# Side-chain changes in a minibinder against the distal tail protein Dit

The target is the distal tail protein Dit from Eubacteriales, or possibly one domain of it: MGYPAVTINGINMFEKYKAPLTELHSVQPPEPKTFFQDIPGGDGSLDVSTVISGRPTYKRREITMKFHCEHPSNQWTTIMSEILKEFHGKEGKIIFEDDPDYYYLGRMTVSDYERAVKTGKFIITSNAEPYKYELLSSLEPWLWDPFNFIKGLIRNYGNMEVSGTKTLAIPGTERWVIPVFTTTGSVRVEHEGKSYDLKQGKSKIYSIVIKPGNNVLKFSGNGKVSVEYRGGIL

The starting design is a 76-residue minibinder: SPEYFKELLEFIKENPNDKEKVAAYFAEKGMTADMLADFILNAGDPEYEDLADEFIEHIVKLGDVEEFLELIKANQ

Co-folded model of the target and the binder:
């Protein structure tokens, strides 16, 4: 019958172009970055790959999408010109139907045109960021959350009222993220026993990192705070 | 602010054998160990990707990376 649909930059490729995938799409795992430092007078090299970051980092990963397209022969060149205009050389936000809670981001290339009388094929490749990202950020209601299973609106960290104190427990993902605070009023945040004043407007506190597991932020004062971060997995 | 990181990178390149001078410059420019880690971890933006890799490579060339990080922390 068919392979999972692909939506690129909000465009469902089957619905708009009658362009289903011809095979399952390919998402390569990202290659880890490695860095080595010579050991003067000693054997081998010292592996310093994670010394600065504190965890593995990854190169971008390749995504390959092979499409089939059925069109009347007099429309083919026009449709291919539209596809090139829309995708070739462009940044892509790519959502696969079989993994709908996440998206990939990457620069795209359209290639390998093969034309027949009433059909054609083309390939879109993307040099994508190593993580796939949660479709909804921490500021958006999550109507369907695989980590919660039952209800729609579960994580809503936008425009939280702080009147006295408020504690927020944030489950992290594999992607370590320093959240962006958007603050009005007089608010402080405490994390791991240290307290910080939050500037009006947007700010980051680089010692506050959302990591895998439970991340507790304690707010105090009077005002409103949004905690923006976007989780991601490999 | 790719320009901010490019300025820091150029200083490393100009002082390739002087971890202490580079660490002092980082402190003067407000670069903390946590900021550096975040830059390396989250350099998914095309403007930053190659810059992050080049940054790490030149820091490694300064010598003992753990010592360099301790110098940055000491100056924070």
């Amino acid at each position: 019958m068919g392979y999972p649909a692909v939506t690129i930059n909000g465009i469902n490729m089957f619905e708009k172009y009658k362009a289903p995938l011809t095979e399952l799409h390919s998402v390569q795992p990202p290659e880890p970055k490695t860095f080595f430092q010579d050991i003067p007078g000693g054997d081998g090299s010292l592996d310093v790959s994670t010394v600065i970051s504190g965890r593995p980092t990854y190169k971008r990963r390749e995504i390959t999408m092979k499409f089939h397209c059925e069109h009347p022969s007099n429309q083919w060149t026009t449709i291919m010109s539209e596809i090139l205009k829309e995708f070739h050389g462009k940044e892509g936000k790519i959502i696969f139907e079989d993994d709908p809670d996440y998206y990939y981001l990457g620069r795209m290339t359209v290639s390998d045109y093969e034309r027949a009388v009433k059909t054609g094929k083309f390939i879109i490749t993307s040099n994508a960021e190593p993580y796939k990202y949660e479709l909804l950020s921490s500021l958006e209601p999550w109507l369907w959350d695989p980590f919660n299973f039952i209800k729609g609106l579960i994580r809503n960290y936008g425009n939280m009222e702080v009147s006295g104190t408020k504690t927020l427990a944030i489950p992290g993902t594999e992607r370590w993220v320093i959240p962006v605070f958007t603050t009005t009023g007089s608010v402080r945040v405490e994390h791991e026993g240290k307290s910080y004043d939050l500037k009006q407007g947007k700010s980051k506190i680089y010692s506050i990192v959302i990591k895998p597991g439970n991340n507790v932020l304690k707010f105090s004062g009077n005002g409103k705070v949004s905690v923006e971060y976007r989780g991601g997995i490999l | 602010s790719p320009e901010y990181f490019k300025e820091l990178l150029e200083f490393i390149k100009e002082n390739p054998n002087d971890k202490e001078k580079v660490a002092a410059y980082f402190a003067e420019k407000g670069m903390t160990a946590d900021m550096l880690a975040d830059f390396i971890l989250n350099a998914g933006d095309p403007e930053y990707e190659d810059l992050a890799d080049e940054f790490i490579e030149h820091i490694v060339k300064l010598g003992d990376v753990e010592e360099f990080l301790e110098l940055i922390k000491a100056n924070q």

The site consists mostly of target loops, with a short stretch of strand. Binder helix 3 lies against target I52, S53, R55, I178 and Y206. Helix 4 meets target F35 and Q37 and forms salt bridges with K33 and R60, while helix 5 covers target V51 and I52.

All structures and outcomes here are computed predictions, not assay measurements. Each trial modifies the best design so far and is compared with it.

## Trial 1: M to S at position 35

Changing M to S at position 35, in helix 3, weakens predicted binding. Serine still touches target Y206, but neighbouring binder D34 no longer does. The longer methionine probably seats this part of the helix better against the ring.

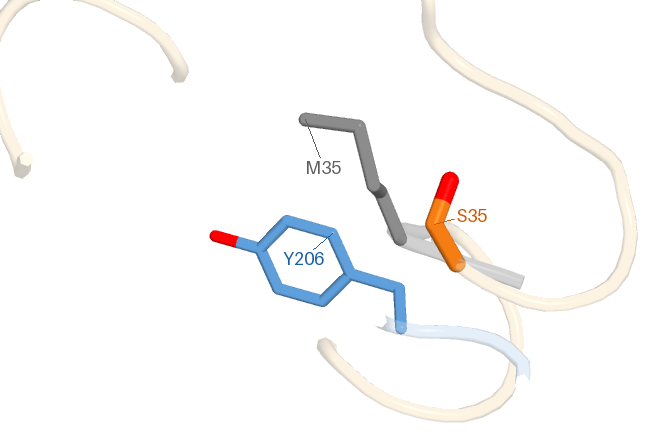
M to S at position 35 beside target Y206, with the old side chain gray, the new one orange and target residues blue. These views use one predicted model apiece and draw its polar contacts as dashes; some don't hold up in repeat predictions, and the text doesn't count them.

## Trial 2: I to M at position 56

With I to M at position 56, in helix 4, the design ranks better, and the change is carried forward. Isoleucine meets only target F35, whereas methionine also reaches I52. Its flexible, unbranched chain appears to bridge these hydrophobic residues, outweighing reduced contact from binder E57 and L69.

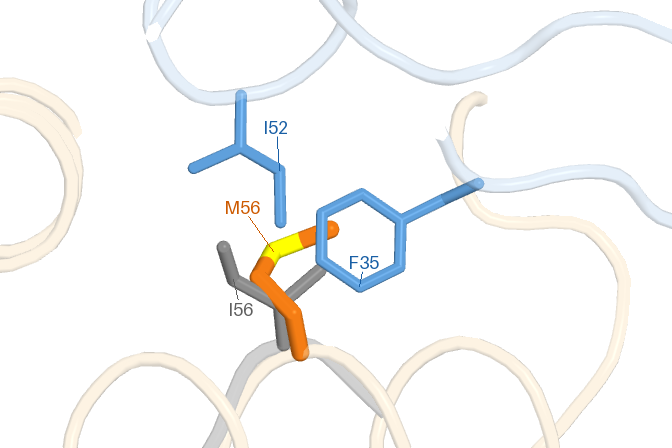
I to M at position 56, with target F35 and I52.

## Trial 3: D to Y at position 34

The change of D to Y at position 34, in helix 3, makes the design far less likely to bind, by the model. Aspartate rests against target Y206, but the variant cannot be placed reliably on the target. Tyrosine may be too bulky here.

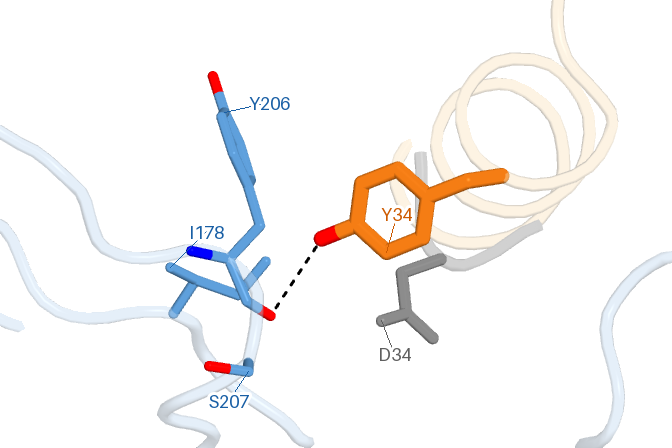
D to Y at position 34, with target I178, Y206 and S207.

## Trial 4: L to A at position 36

Predicted affinity is far lower after L to A at position 36, in helix 3. Leucine lies against target I52, and with alanine no dependable binding arrangement emerges. A methyl group is presumably too short to supply that hydrophobic support.

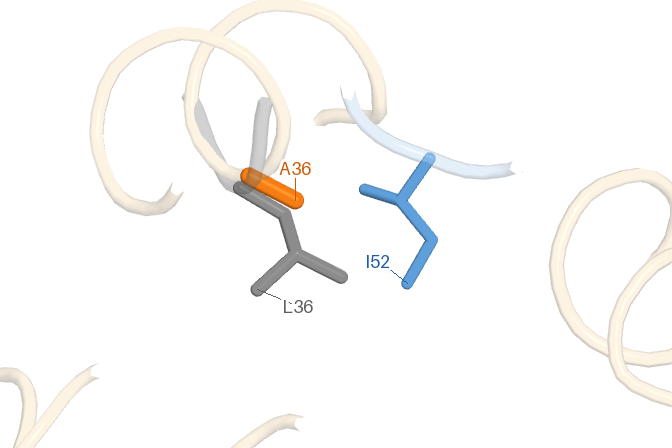
L to A at position 36, with target I52.

## Trial 5: M to S at position 56 and G to N at position 63

Combining M to S at position 56 with G to N at loop position 63 gives a design that ranks worse. Serine keeps target F35 but loses I52, and asparagine only grazes target Q37, where glycine made a backbone hydrogen bond. Either loss could be responsible.

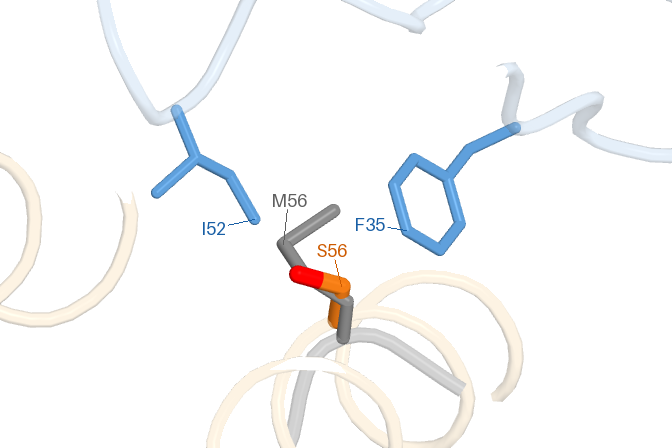
M to S at position 56, with target F35 and I52.

## Trial 6: E to K at position 57

Changing E to K at position 57, in helix 4, leaves predicted binding about the same, and is not kept. Glutamate only brushes target F35 and lysine finds no lasting partner, suggesting that charge matters little here.

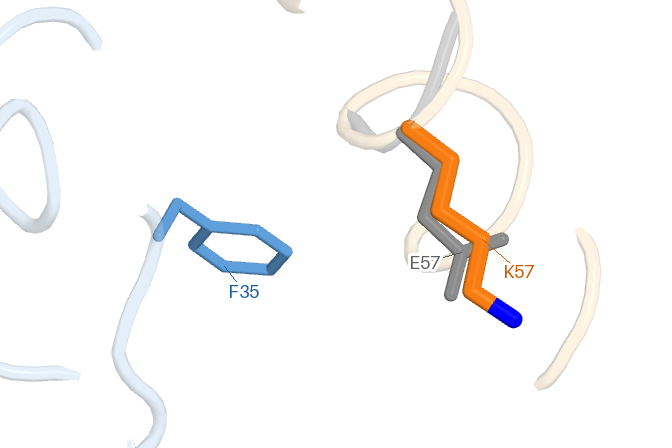
E to K at position 57, with target F35.

## Trial 7: D to M at position 53 and M to E at position 56

A variant with D to M at position 53 and M to E at position 56, both in helix 4, scores far below the best design so far. Binder M53 touches target K33 but cannot form aspartate's salt bridge, while E56 sets a charge against hydrophobic target F35 and I52. Backbone hydrogen bonds to target Q37 also disappear. Both changes plausibly contribute.

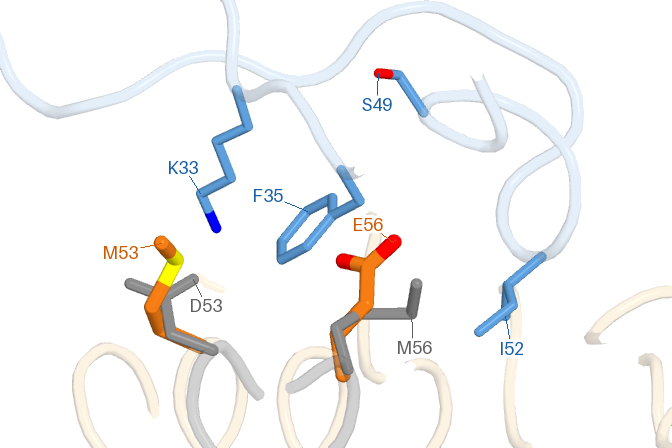
D to M at position 53 and M to E at position 56, with target K33, F35, S49 and I52.

## Trial 8: D to N at position 34

Predicted affinity is lower with D to N at position 34. Asparagine stays against target Y206 and adds a hydrogen bond to its backbone, but binder D38 and I59 lose contact with target Y206 and I52, respectively. Since the side chain's size hardly differs, aspartate's charge may matter.

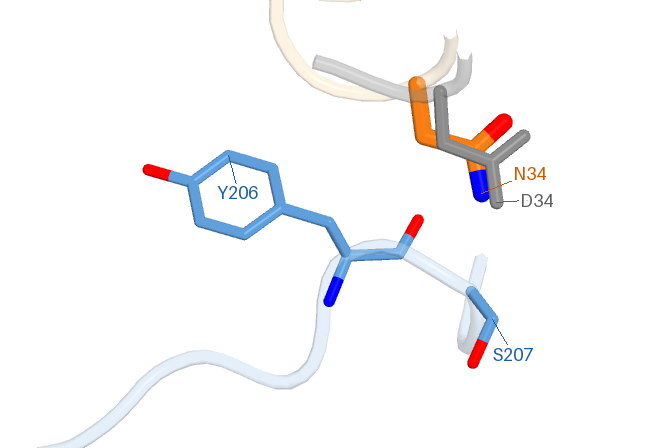
D to N at position 34, with target Y206 and S207.

## Trial 9: G to Y at position 44

Changing G to Y at position 44, in the loop after helix 3, strengthens predicted binding, and the change is kept. The backbone hydrogen bond to target R60 survives, while the new side chain lies against target E129 and P130 and hydrogen-bonds to the backbone of Y58. Tyrosine seems to use surface that glycine cannot reach.

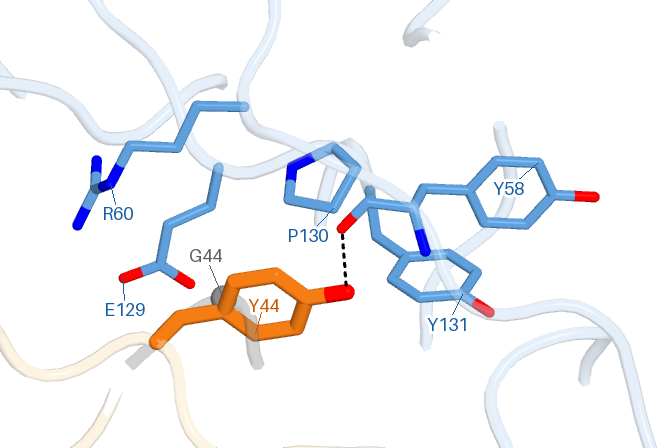
G to Y at position 44, with target Y58, R60, E129, P130 and Y131.

## Trial 10: E to D at position 49 and L to F at position 69

The design ranks far worse with E to D at position 49, in helix 4, and L to F at position 69, in helix 5. The binder docks differently: position 49 trades its salt bridge with target R60 for contact with K33, and position 69 leaves target V51 and I52 for Y206. The shorter acid, the larger ring or both may unsettle the original fit.

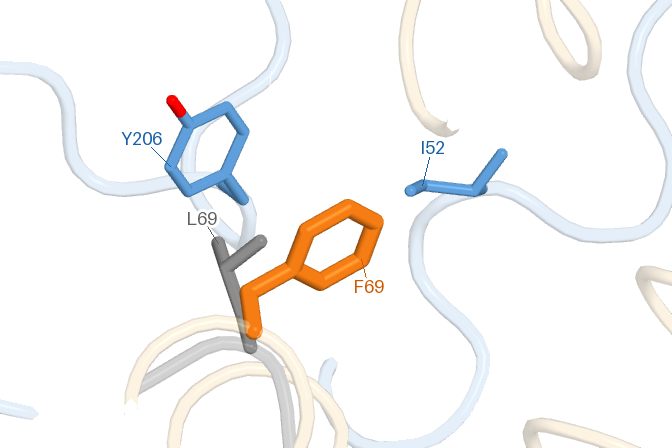
L to F at position 69, with target I52 and Y206 and the old binder overlaid on the new pose.

## Trial 11: D to F at position 34

Predicted binding is far weaker after D to F at position 34. Phenylalanine touches target Y206, as aspartate does, and the contacts do not explain the drop. Every replacement tried here removes a negative charge, which may be the common cause.

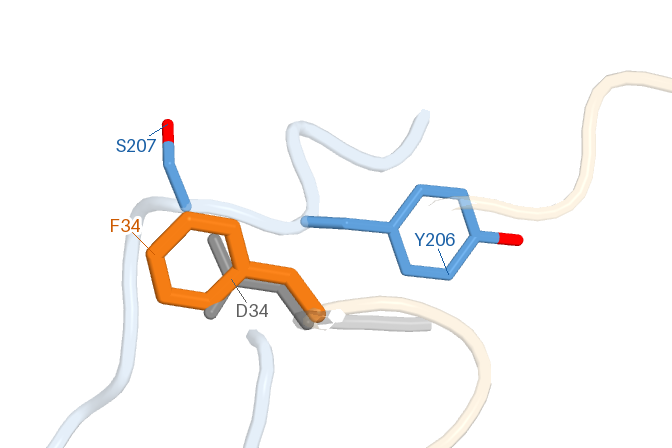
D to F at position 34, with target Y206 and S207.

## Trial 12: Y to G at position 44 and V to L at position 65

Together, Y to G at position 44 and V to L at position 65, in helix 5, make binding far less likely, by the model. No trustworthy complex is predicted. Removing the ring from target E129 and P130 probably hurts, but leucine may also fit poorly where valine met target V48, V51 and I52.

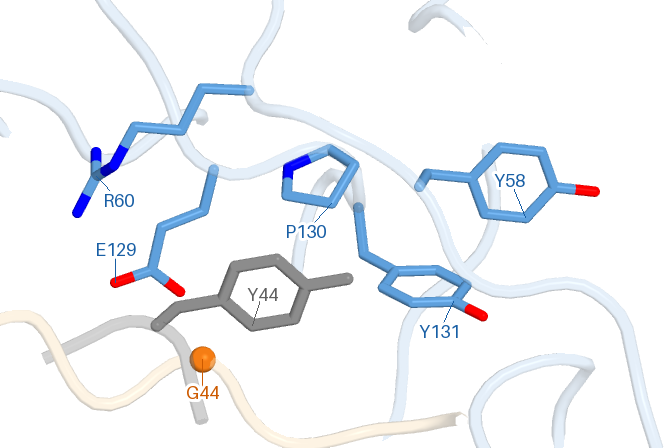
Y to G at position 44, overlaid on the earlier design's pose, with target Y58, R60, E129, P130 and Y131.

## Trial 13: Y to D at position 44 and A to E at position 74

Pairing Y to D at position 44 with A to E at position 74, in helix 5, lowers predicted affinity greatly. Aspartate gains a salt bridge to target R175 and a hydrogen bond to Y133, but loses Y58 and P130 and sits near the like charge of E129. Binder position 74 has no persistent target contact either way, so position 44 is the likelier cause, though it is not isolated.

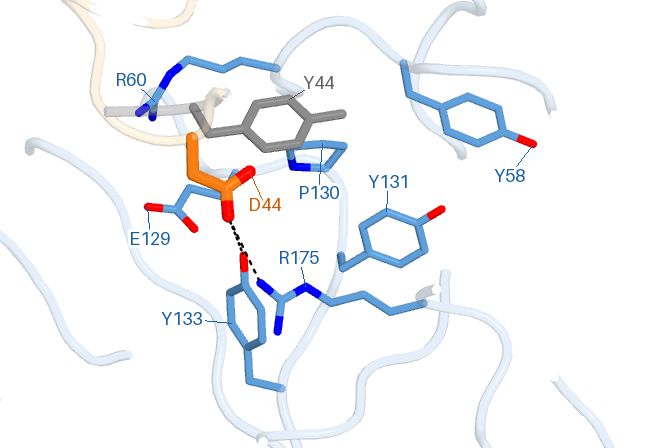
Y to D at position 44, with target Y58, R60, E129, P130, Y131, Y133 and R175.

## Trial 14: V to I at position 60

With V to I at position 60, in helix 4, the design ranks about level, so valine stays. Isoleucine preserves the contacts with target Q37 and also reaches F35 and V48, but this extra contact brings no evident benefit.

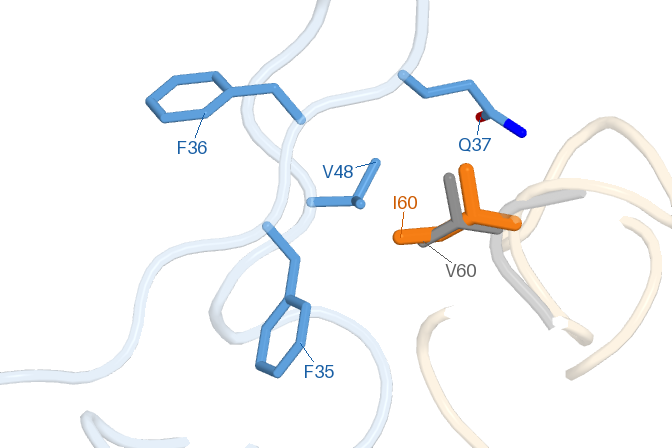
V to I at position 60, with target F35, F36, Q37 and V48.

## Trial 15: G to A at position 63 and V to L at position 65

The variant with G to A at position 63 and V to L at position 65 scores below the best design so far. Alanine retains the backbone hydrogen bond to target Q37, and leucine adds its own while still covering target V48, V51 and I52. These contacts do not explain the decline, though added bulk could strain the turn into helix 5.

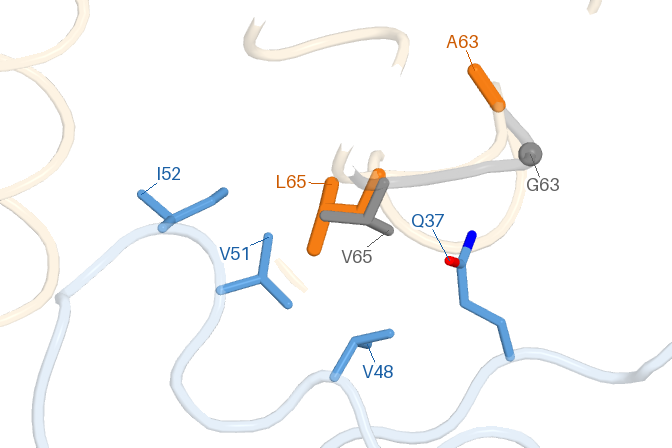
G to A at position 63 and V to L at position 65, with target Q37, V48, V51 and I52.

## Trial 16: L to G at position 41 and V to T at position 65

Predicted affinity is higher with L to G at position 41, in helix 3, and V to T at position 65, and both are carried forward. Glycine exchanges leucine's contacts with target S53, R55 and T57 for a backbone hydrogen bond to R55, which binder N42 now also bonds to. Threonine, similar in shape to valine, keeps target V48, V51 and I52 while hydrogen-bonding to Q37 through side chain and backbone. Either change, or both, may account for the gain.

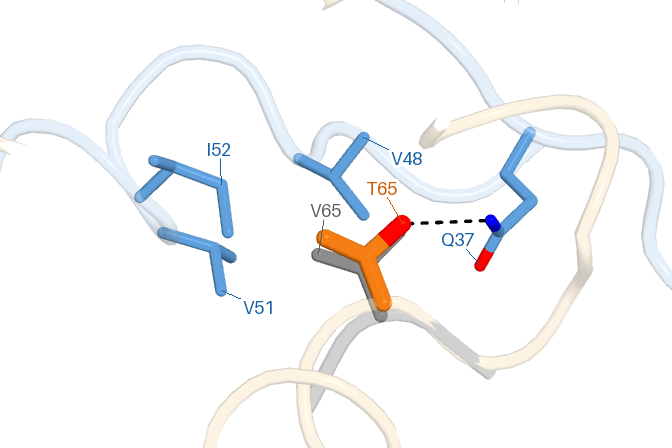
V to T at position 65, with target Q37, V48, V51 and I52.

## Trial 17: P to K at position 2

Changing P to K at position 2, in helix 1, leaves predicted affinity essentially unchanged, and is not adopted. Neither residue steadily engages the target, which probably explains the result.

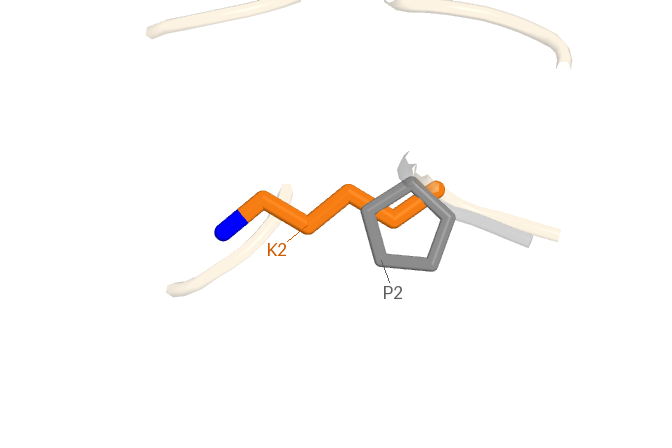
P to K at position 2, with no target residue near enough to draw.

## Trial 18: D to E at position 53

The design ranks about the same with D to E at position 53, and aspartate is retained. Both acids form the salt bridge with target K33, so charge seems to matter more than length.

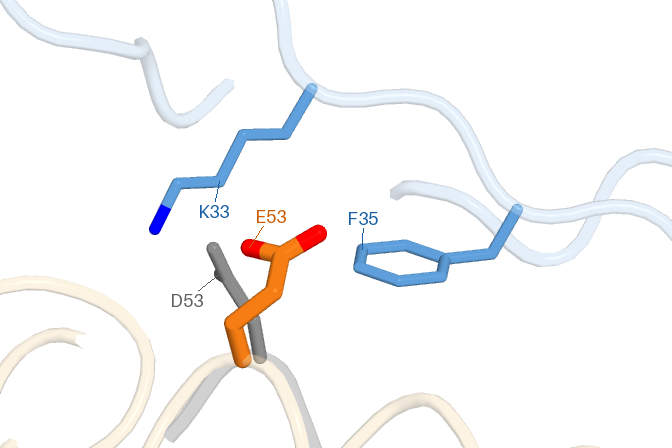
D to E at position 53, with target K33 and F35.

## The resulting design and what the target favors

The best design overall comes from trial 16 and ranks far better than the start, with a confidently predicted interface. It carries L to G at position 41, G to Y at position 44, I to M at position 56 and V to T at position 65.

Its sequence is: SPEYFKELLEFIKENPNDKEKVAAYFAEKGMTADMLADFIGNAYDPEYEDLADEFMEHIVKLGDTEEFLELIKANQ

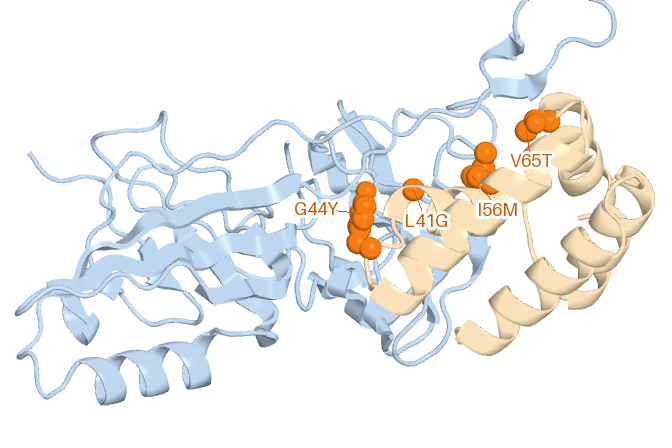
The final complex, with the target pale blue, the binder pale orange and side chains that differ from the start as orange spheres.

The predictions favor hydrophobic cover over target F35, V48, V51 and I52, notably leucine at binder position 36 and methionine at 56, accompanied by I40, I59 and L69. They favor tyrosine at binder position 44, against target E129, P130 and Y131. Binder G41 and T65, tested only together, supply hydrogen bonds to target R55 and Q37, respectively. Acids complete the interface: aspartate at binder position 34 beside target Y206, glutamate at 49 for target R60, and either acid at 53 for target K33.

The predictions disfavor replacing binder D34, especially with an aromatic residue, and shortening M35 or L36. Evidence from paired changes, which is less certain, also argues against serine or glutamate at binder position 56, aspartate at 44, loss of the acid at 53, a shorter acid at 49, and larger residues at 63, 65 or 69. An added contact alone does not ensure stronger predicted binding.